The site on this tail assembly chaperone mixes hydrophobic side chains on helices with acidic residues on loops and an N-terminal stretch bearing a phenylalanine. A binder has to cover the greasy surface without stranding the neighbouring charges away from water. All structures and binding effects here come from computation, not from experiment.

Target sequence: MMNFEGIQDLGGASAQNETQAPEEKVVNLEEQKKKRQPFAYWNVGGRSFRMKLKASGIGRLENKYRQNLMNMIDDIPPLSVMLTIIQEAMSPWEHGIDYQDVQKLYDAWIDEGNSQLELYQKILIPLMVVSGFLPEKTAASLLEEIENA

Starting nanobody: QVQLQESGGGLVQAGGSLRLSCAASEHKGIIYATGWFRQAPGKEREFVAAIRVISGRTYYADSVKGRFTISRDNAKRTQYLQMSSLKPEDTAVYYCAAEEYTQTGGIITLTRYWGQGTQVTVSS

A model of the two together, with the target as the first chain:
Amino acid sequence: MMNFEGIQDLGGASAQNETQAPEEKVVNLEEQKKKRQPFAYWNVGGRSFRMKLKASGIGRLENKYRQNLMNMIDDIPPLSVMLTIIQEAMSPWEHGIDYQDVQKLYDAWIDEGNSQLELYQKILIPLMVVSGFLPEKTAASLLEEIENA
Amino acid sequence: QVQLQESGGGLVQAGGSLRLSCAASEHKGIIYATGWFRQAPGKEREFVAAIRVISGRTYYADSVKGRFTISRDNAKRTQYLQMSSLKPEDTAVYYCAAEEYTQTGGIITLTRYWGQGTQVTVSS
Repeated sequence: MMNFEGIQDLGGASAQNETQAPEEKVVNLEEQKKKRQPFAYWNVGGRSFRMKLKASGIGRLENKYRQNLMNMIDDIPPLSVMLTIIQEAMSPWEHGIDYQDVQKLYDAWIDEGNSQLELYQKILIPLMVVSGFLPEKTAASLLEEIENA
Repeated sequence: QVQLQESGGGLVQAGGSLRLSCAASEHKGIIYATGWFRQAPGKEREFVAAIRVISGRTYYADSVKGRFTISRDNAKRTQYLQMSSLKPEDTAVYYCAAEEYTQTGGIITLTRYWGQGTQVTVSS
């Protein structure tokens, strides 16, 4: 039975945690620096929320989930994980924002006609690009899907 | 519905190289993984290689490790399979595959799409 189940397990045939891509994502895309926007924004509830993951926020997320942030987003993460990442990214500019506040914003996001998948595509992915986790070329098909919808 | 179109197949001598391409149409969901499968006459379709869109992590069947390389140009929604040191045993129809997340209401659905296939023939 040949299918993509192996791909979803990160294993493919090997089922091992291989270090295939860390240098591409983390270190050496000078062209990406020139194209990177300084911040991402979540427009929801009649407001525009500035977002970027700072080193301290990245550290807290990786410590909490015991894995590299890139592995956390390689598949669509659970909603709770997405909202926790967004909370960390907003917190430098939204003083005192807690997780329940972000949940209320998500409820507003849904009420405004958006979806969980769109939160990933339109909010989380651009956040990863501006925060230096995704080169723009790597994210381009995901961002173009949003524009073409 | 994602449409996948393979190209680059053909006839090549043993020891030679070929590069297969697969382009995806516009689509509403998220293609998070793409790959290649192959089917020789009288055999089951088998996994060849895959690449994850976000991380770039790659996976290979044991029979092609070290000889084949999968890559992807995310801006073009196109993946490539570079095949080197080809053997007669690599003769098969090669199929591009993609797995897409879509969402209807509160339900996220995984859907797999297949290309129509491209023939690779490796002669002795």

Numbering runs sequentially along each chain, not by an antibody scheme. Initially, CDR1 lies against the target's helices, CDR2 meets its D74 and D75, and CDR3 reaches its L117 and, together with the framework, its F4. Each variant is built on and compared with the reference, the best design so far.

## Positions 59 and 112

With Y59->D + R112->K, predicted binding is weaker. In the reference, Y59 of CDR2 rests on target G11, and R112 of CDR3 lies against target N3 and F4. The variant cannot be placed reliably, so its contacts are unknown. Both substitutions remove a flat group suited to packing, and either could be responsible.

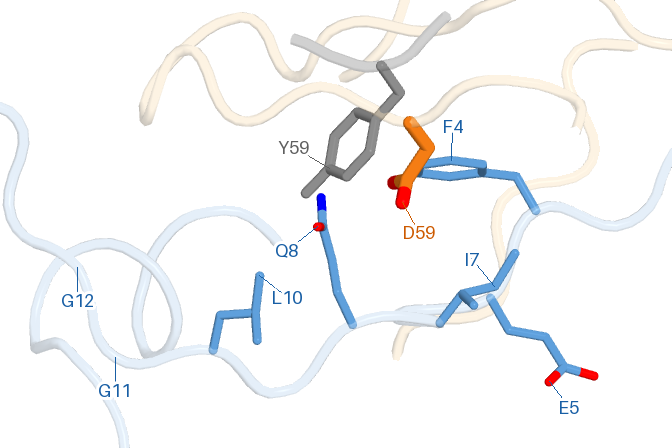
Y59->D, with the old side chain in gray, the new one in orange, and target residues including I7 and G11 in blue. The close-ups each come from a single predicted structure, whose polar contacts are dashed; the description keeps to bonds found in a majority of the models.

## Positions 55 and 59

The CDR2 pair S55->G + Y59->V ranks lower. Binder S55 hydrogen-bonds to target D74 through both backbone and side chain. Glycine lacks the hydroxyl, and valine has less reach toward target G11 than tyrosine. No dependable pose emerges, and the two effects cannot be separated.

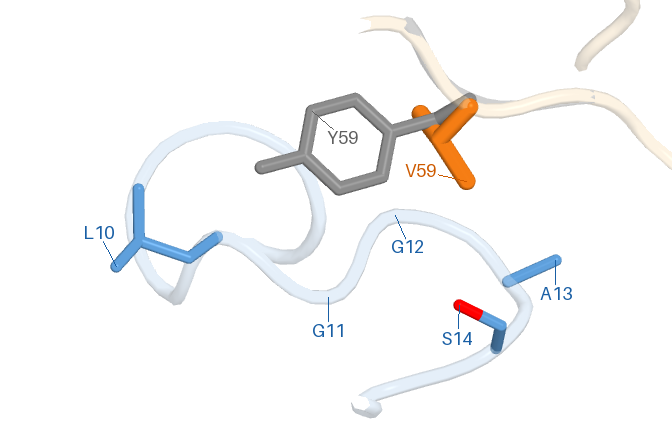
Y59->V overlaid on the reference pose, near target L10, G11 and G12.

## Position 35

G35->R is expected to give a weaker binder. This CDR1 glycine only grazes target F4. Where arginine would go is unresolved, but a long, charged side chain may crowd the space around that ring.

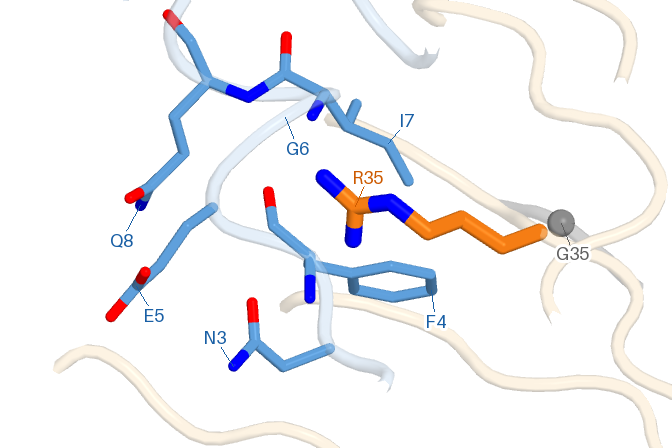
G35->R overlaid on the reference pose, near target F4, E5 and I7.

## Position 99

Predicted affinity falls with E99->I. In CDR3, E99 lies against target F4, so a hydrophobic replacement looks reasonable, yet the model finds no convincing arrangement for it. Isoleucine branches close to the backbone and may fit less well than the flexible glutamate.

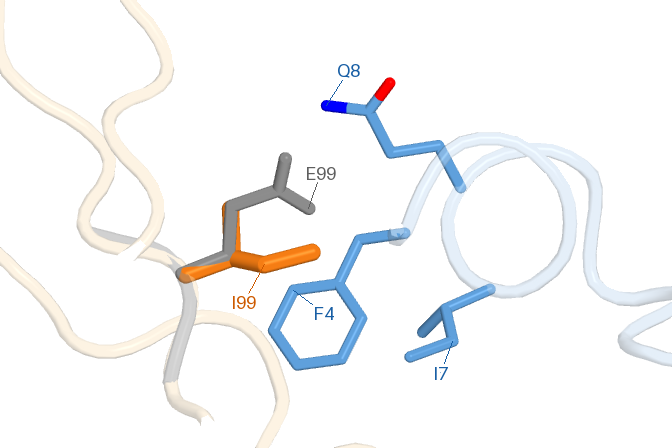
E99->I overlaid on the reference pose, with target F4, I7 and Q8.

## Positions 32 and 99

Y32->R + E99->D ranks worse. Y32 of CDR1 only brushes target D75, an acid that arginine could in principle complement, while aspartate shortens the binder side chain lying on target F4. With the variant's placement uncertain, this comparison alone cannot assign the loss.

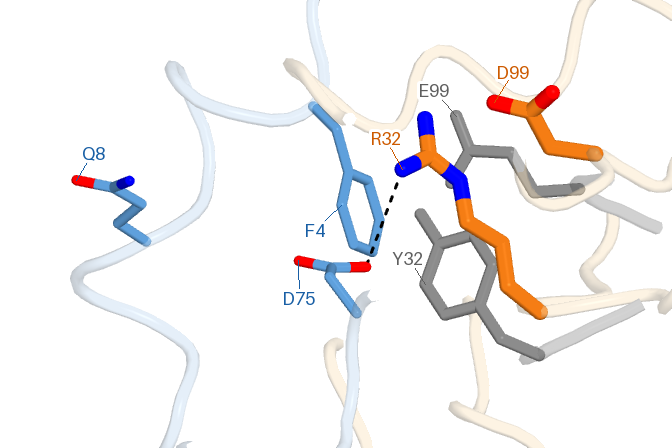
Y32->R + E99->D, with target F4, Q8 and D75.

## Positions 52 and 101

Predicted binding weakens with R52->Y + Y101->K. R52 of CDR2 forms salt bridges with target D74 and D75 and a hydrogen bond to the backbone of target I7, while Y101 of CDR3 covers target I76. The new contacts are undetermined, but the pair takes a positive charge away from acids and puts one beside a hydrophobic residue, both plausible costs.

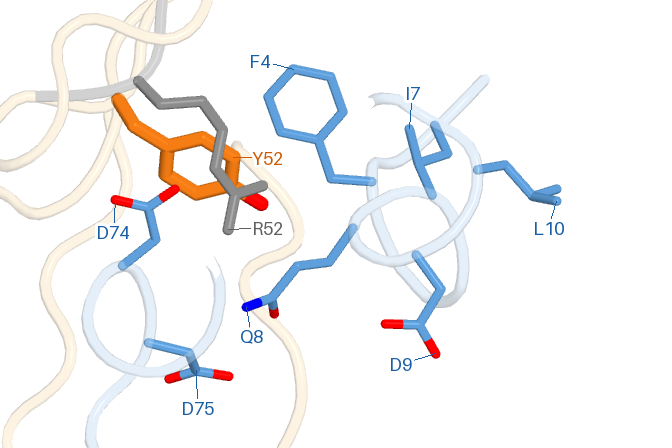
R52->Y, with target residues including I7, D74 and D75.

## Positions 29 and 103

The variant G29->N + Q103->E ranks lower. G29 of CDR1 hardly reaches target Q121 and E145, whereas Q103 of CDR3 hydrogen-bonds to the backbone of target Q116 and L117. Glutamate lacks glutamine's amide donor, which might matter, though there is no trustworthy pose to confirm it.

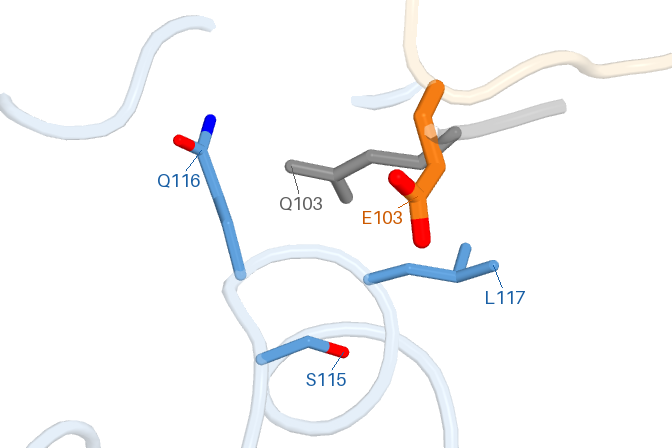
Q103->E beside target S115, Q116 and L117.

## Positions 29 and 57

With G29->N + R57->K, predicted binding is stronger, and this becomes the reference. Binder N29 now touches and hydrogen-bonds to target Q121. In CDR2, K57 keeps arginine's hydrogen bond to target N71 and adds contact with target E18.

The pose also shifts. Binder I30 gains a backbone hydrogen bond to target Q121 and trades target L117 for I146, and binder S55 settles against target D74. Binder I54 leaves target L142, and binder Q103 loses its bond to target Q116. Neither substitution can take sole credit, but since N29 is compatible with a gain, suspicion for the previous loss leans toward Q103->E.

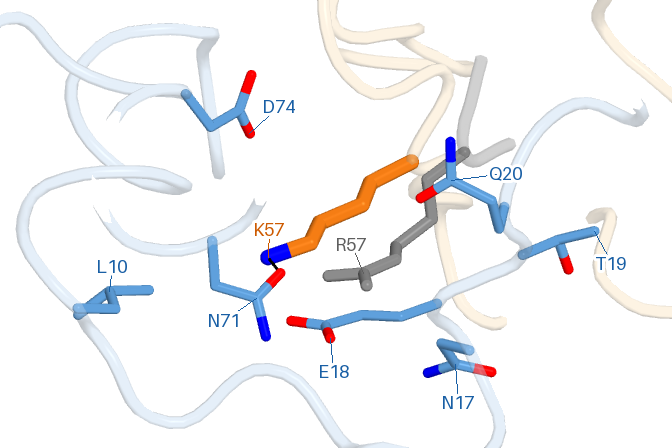
R57->K, with target residues including E18, N71 and D74.

## Positions 55 and 59 revisited

Predicted affinity falls sharply with S55->R + Y59->F. In the reference, binder S55 still holds target D74, and binder Y59 now rests on target A13. The variant has no well-defined placement. Arginine may be too bulky for serine's close hydrogen bonding despite its complementary charge, though the lost tyrosine hydroxyl could also contribute.

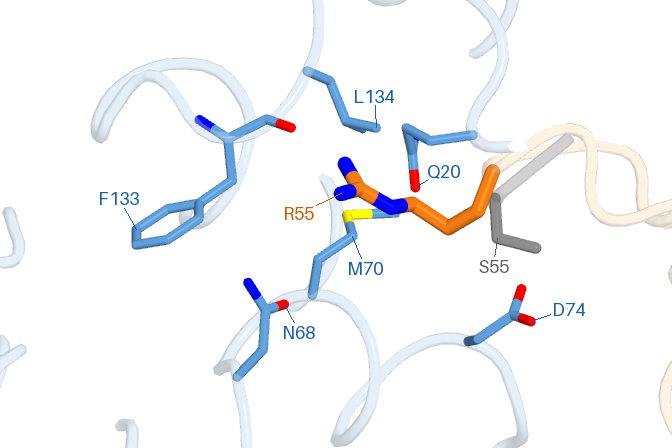
S55->R overlaid on the reference pose, near target M70, D74 and L134.

## Position 54

I54->G ranks far lower. This CDR2 isoleucine leans on target Y120 in a largely hydrophobic patch. The resulting complex is too uncertain to read, but removing the side chain probably leaves the patch uncovered and loosens the loop.

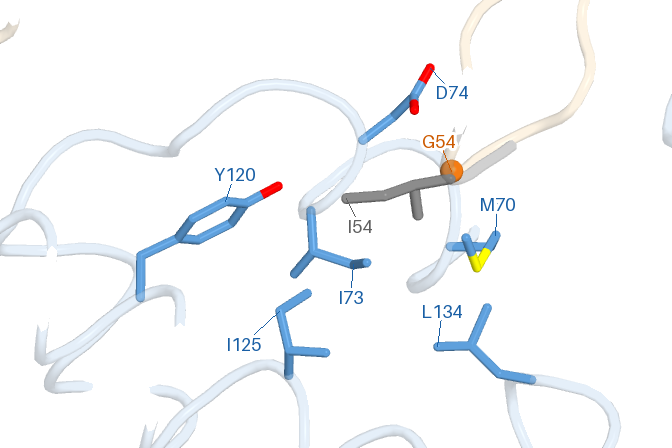
I54->G overlaid on the reference pose, near target Y120, I125 and L134.

## Positions 54 and 59

I54->P + Y59->S is expected to be a much weaker binder. The substitutions alter the residues touching target Y120 and A13, and no reliable structure shows what replaces those contacts. Proline may distort the backbone next to binder S55, while serine gives up an aromatic ring.

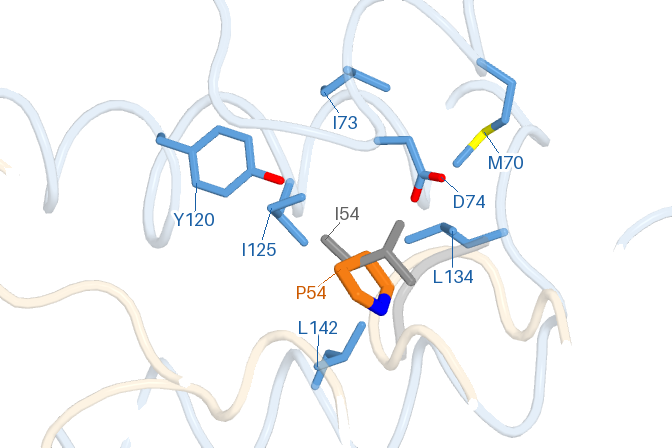
I54->P, with target residues including I73, Y120 and L134.

## Positions 52 and 101 revisited

R52->Y + Y101->S ranks far worse. In the reference, binder R52 pairs with target D74 and D75, while binder Y101 touches target I76 and L117 and hydrogen-bonds to the I76 backbone. The variant's contacts cannot be established. Both variants carrying Y52 lose ground, but both also remove Y101, so either position could explain it.

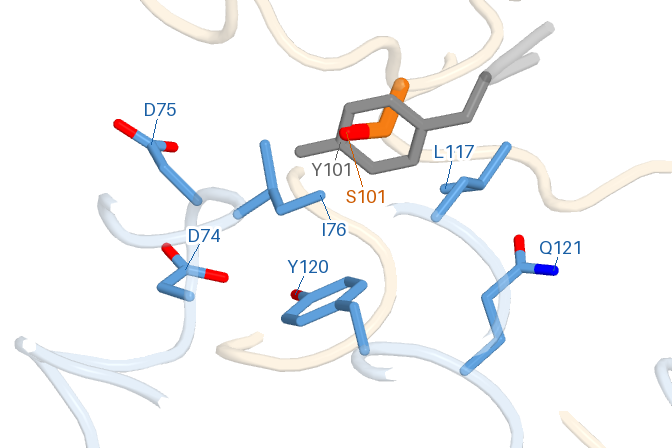
Y101->S overlaid on the reference pose, near target I76, L117 and Y120.

## Positions 32 and 100

Predicted affinity rises with Y32->R + E100->Q, and both are carried forward. Binder Y32 simply rests on target D75, whereas R32 forms a salt bridge with it. Position 100 in CDR3 makes no lasting target contact before or after, although removing its charge could help near an acidic surface.

The salt bridge is the visible gain, but it is not tested alone. The earlier loss with R32 may therefore reflect its partner, E99->D, or the different starting pose.

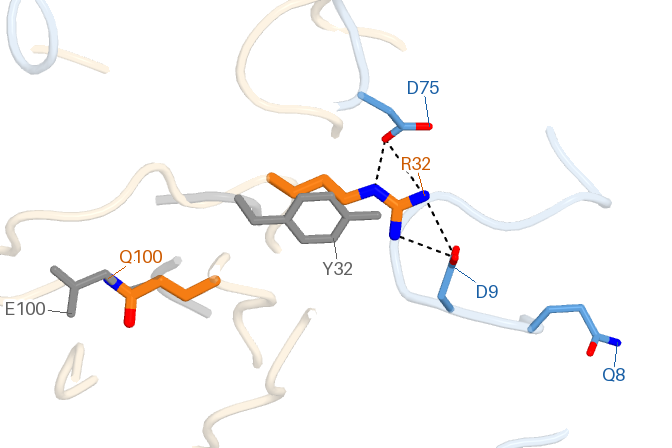
Y32->R + E100->Q, with target Q8, D9 and D75.

## Position 55

S55->E makes predicted binding much weaker. The serine's hydroxyl, hydrogen-bonded to target D74, gives way to a longer, negatively charged side chain. The model cannot settle on a pose, but repulsion and crowding are likely. A preference for a small hydrogen-bond donor would also fit the glycine and arginine variants.

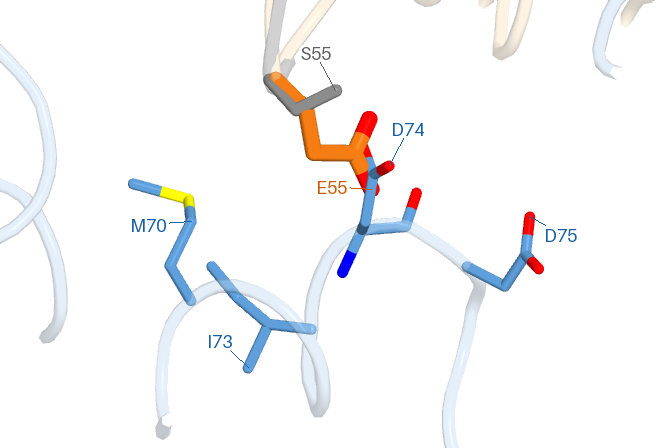
S55->E overlaid on the reference pose, near target M70, D74 and D75.

## Position 54 revisited

I54->L ranks higher and is kept. In the current reference, I54 only skims the patch that includes target M70, I73, Y120, I125 and L134. Leucine makes firmer contact with target I125 and L134, while binder S55 loses its packing against target D74 but retains the hydrogen bonds. The two side chains are the same size, so the gain probably comes from shape, with leucine branching farther from the backbone.

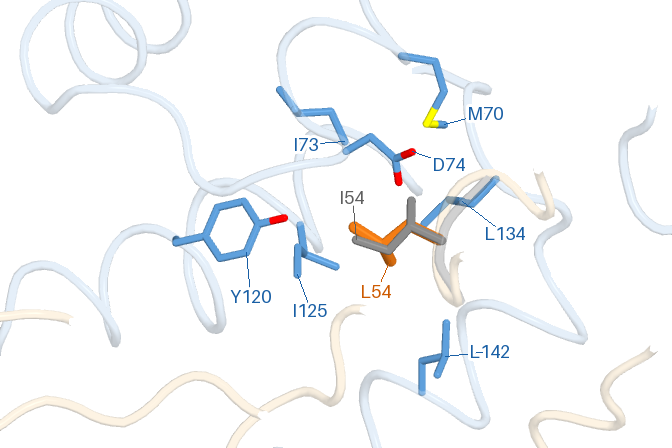
I54->L, with target residues including Y120, I125 and L134.

## What this target asks of a binder

The best design carries G29->N + Y32->R + I54->L + R57->K + E100->Q. It ranks far higher than the start, although its interface is predicted with only moderate confidence.

Final sequence: QVQLQESGGGLVQAGGSLRLSCAASEHKNIIRATGWFRQAPGKEREFVAAIRVLSGKTYYADSVKGRFTISRDNAKRTQYLQMSSLKPEDTAVYYCAAEQYTQTGGIITLTRYWGQGTQVTVSS

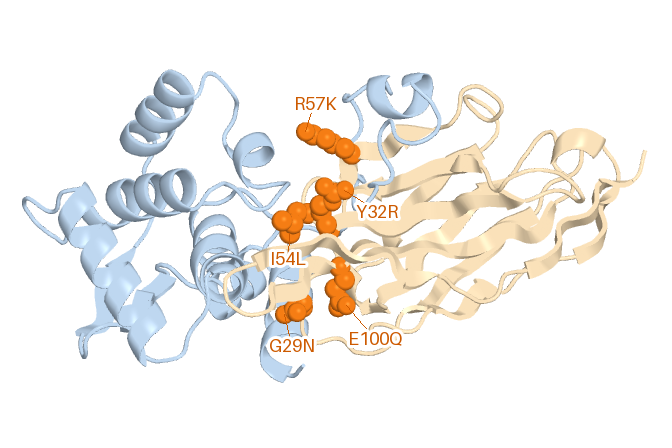
The final complex, with the target in pale blue, the binder in pale orange, and side chains that differ from the start as orange spheres.

The predictions favor positive charge and compact hydrogen bonding at target D74 and D75, supplied by binder R32, R52 and S55, with K57 bonding to target N71 nearby. At binder position 54 they favor a hydrophobic side chain that reaches target I125 and L134. Leucine there is the only gain traced to a single substitution.

Along the target's helices, the modelled interface uses the amides of binder N29 and Q103 to bond to target Q121 and the L117 backbone, while binder I30 and Y101 cover hydrophobic surface. Target F4 is surrounded by binder residues including F37, E99 and R112.

The predictions argue against an acid at binder position 55, glycine at 54, arginine at 35 and isoleucine at 99. Variants replacing binder R52, Y59, Y101, Q103 or R112 also rank lower, but each of those substitutions comes paired with another, so keeping these residues is a sensible precaution with less direct support.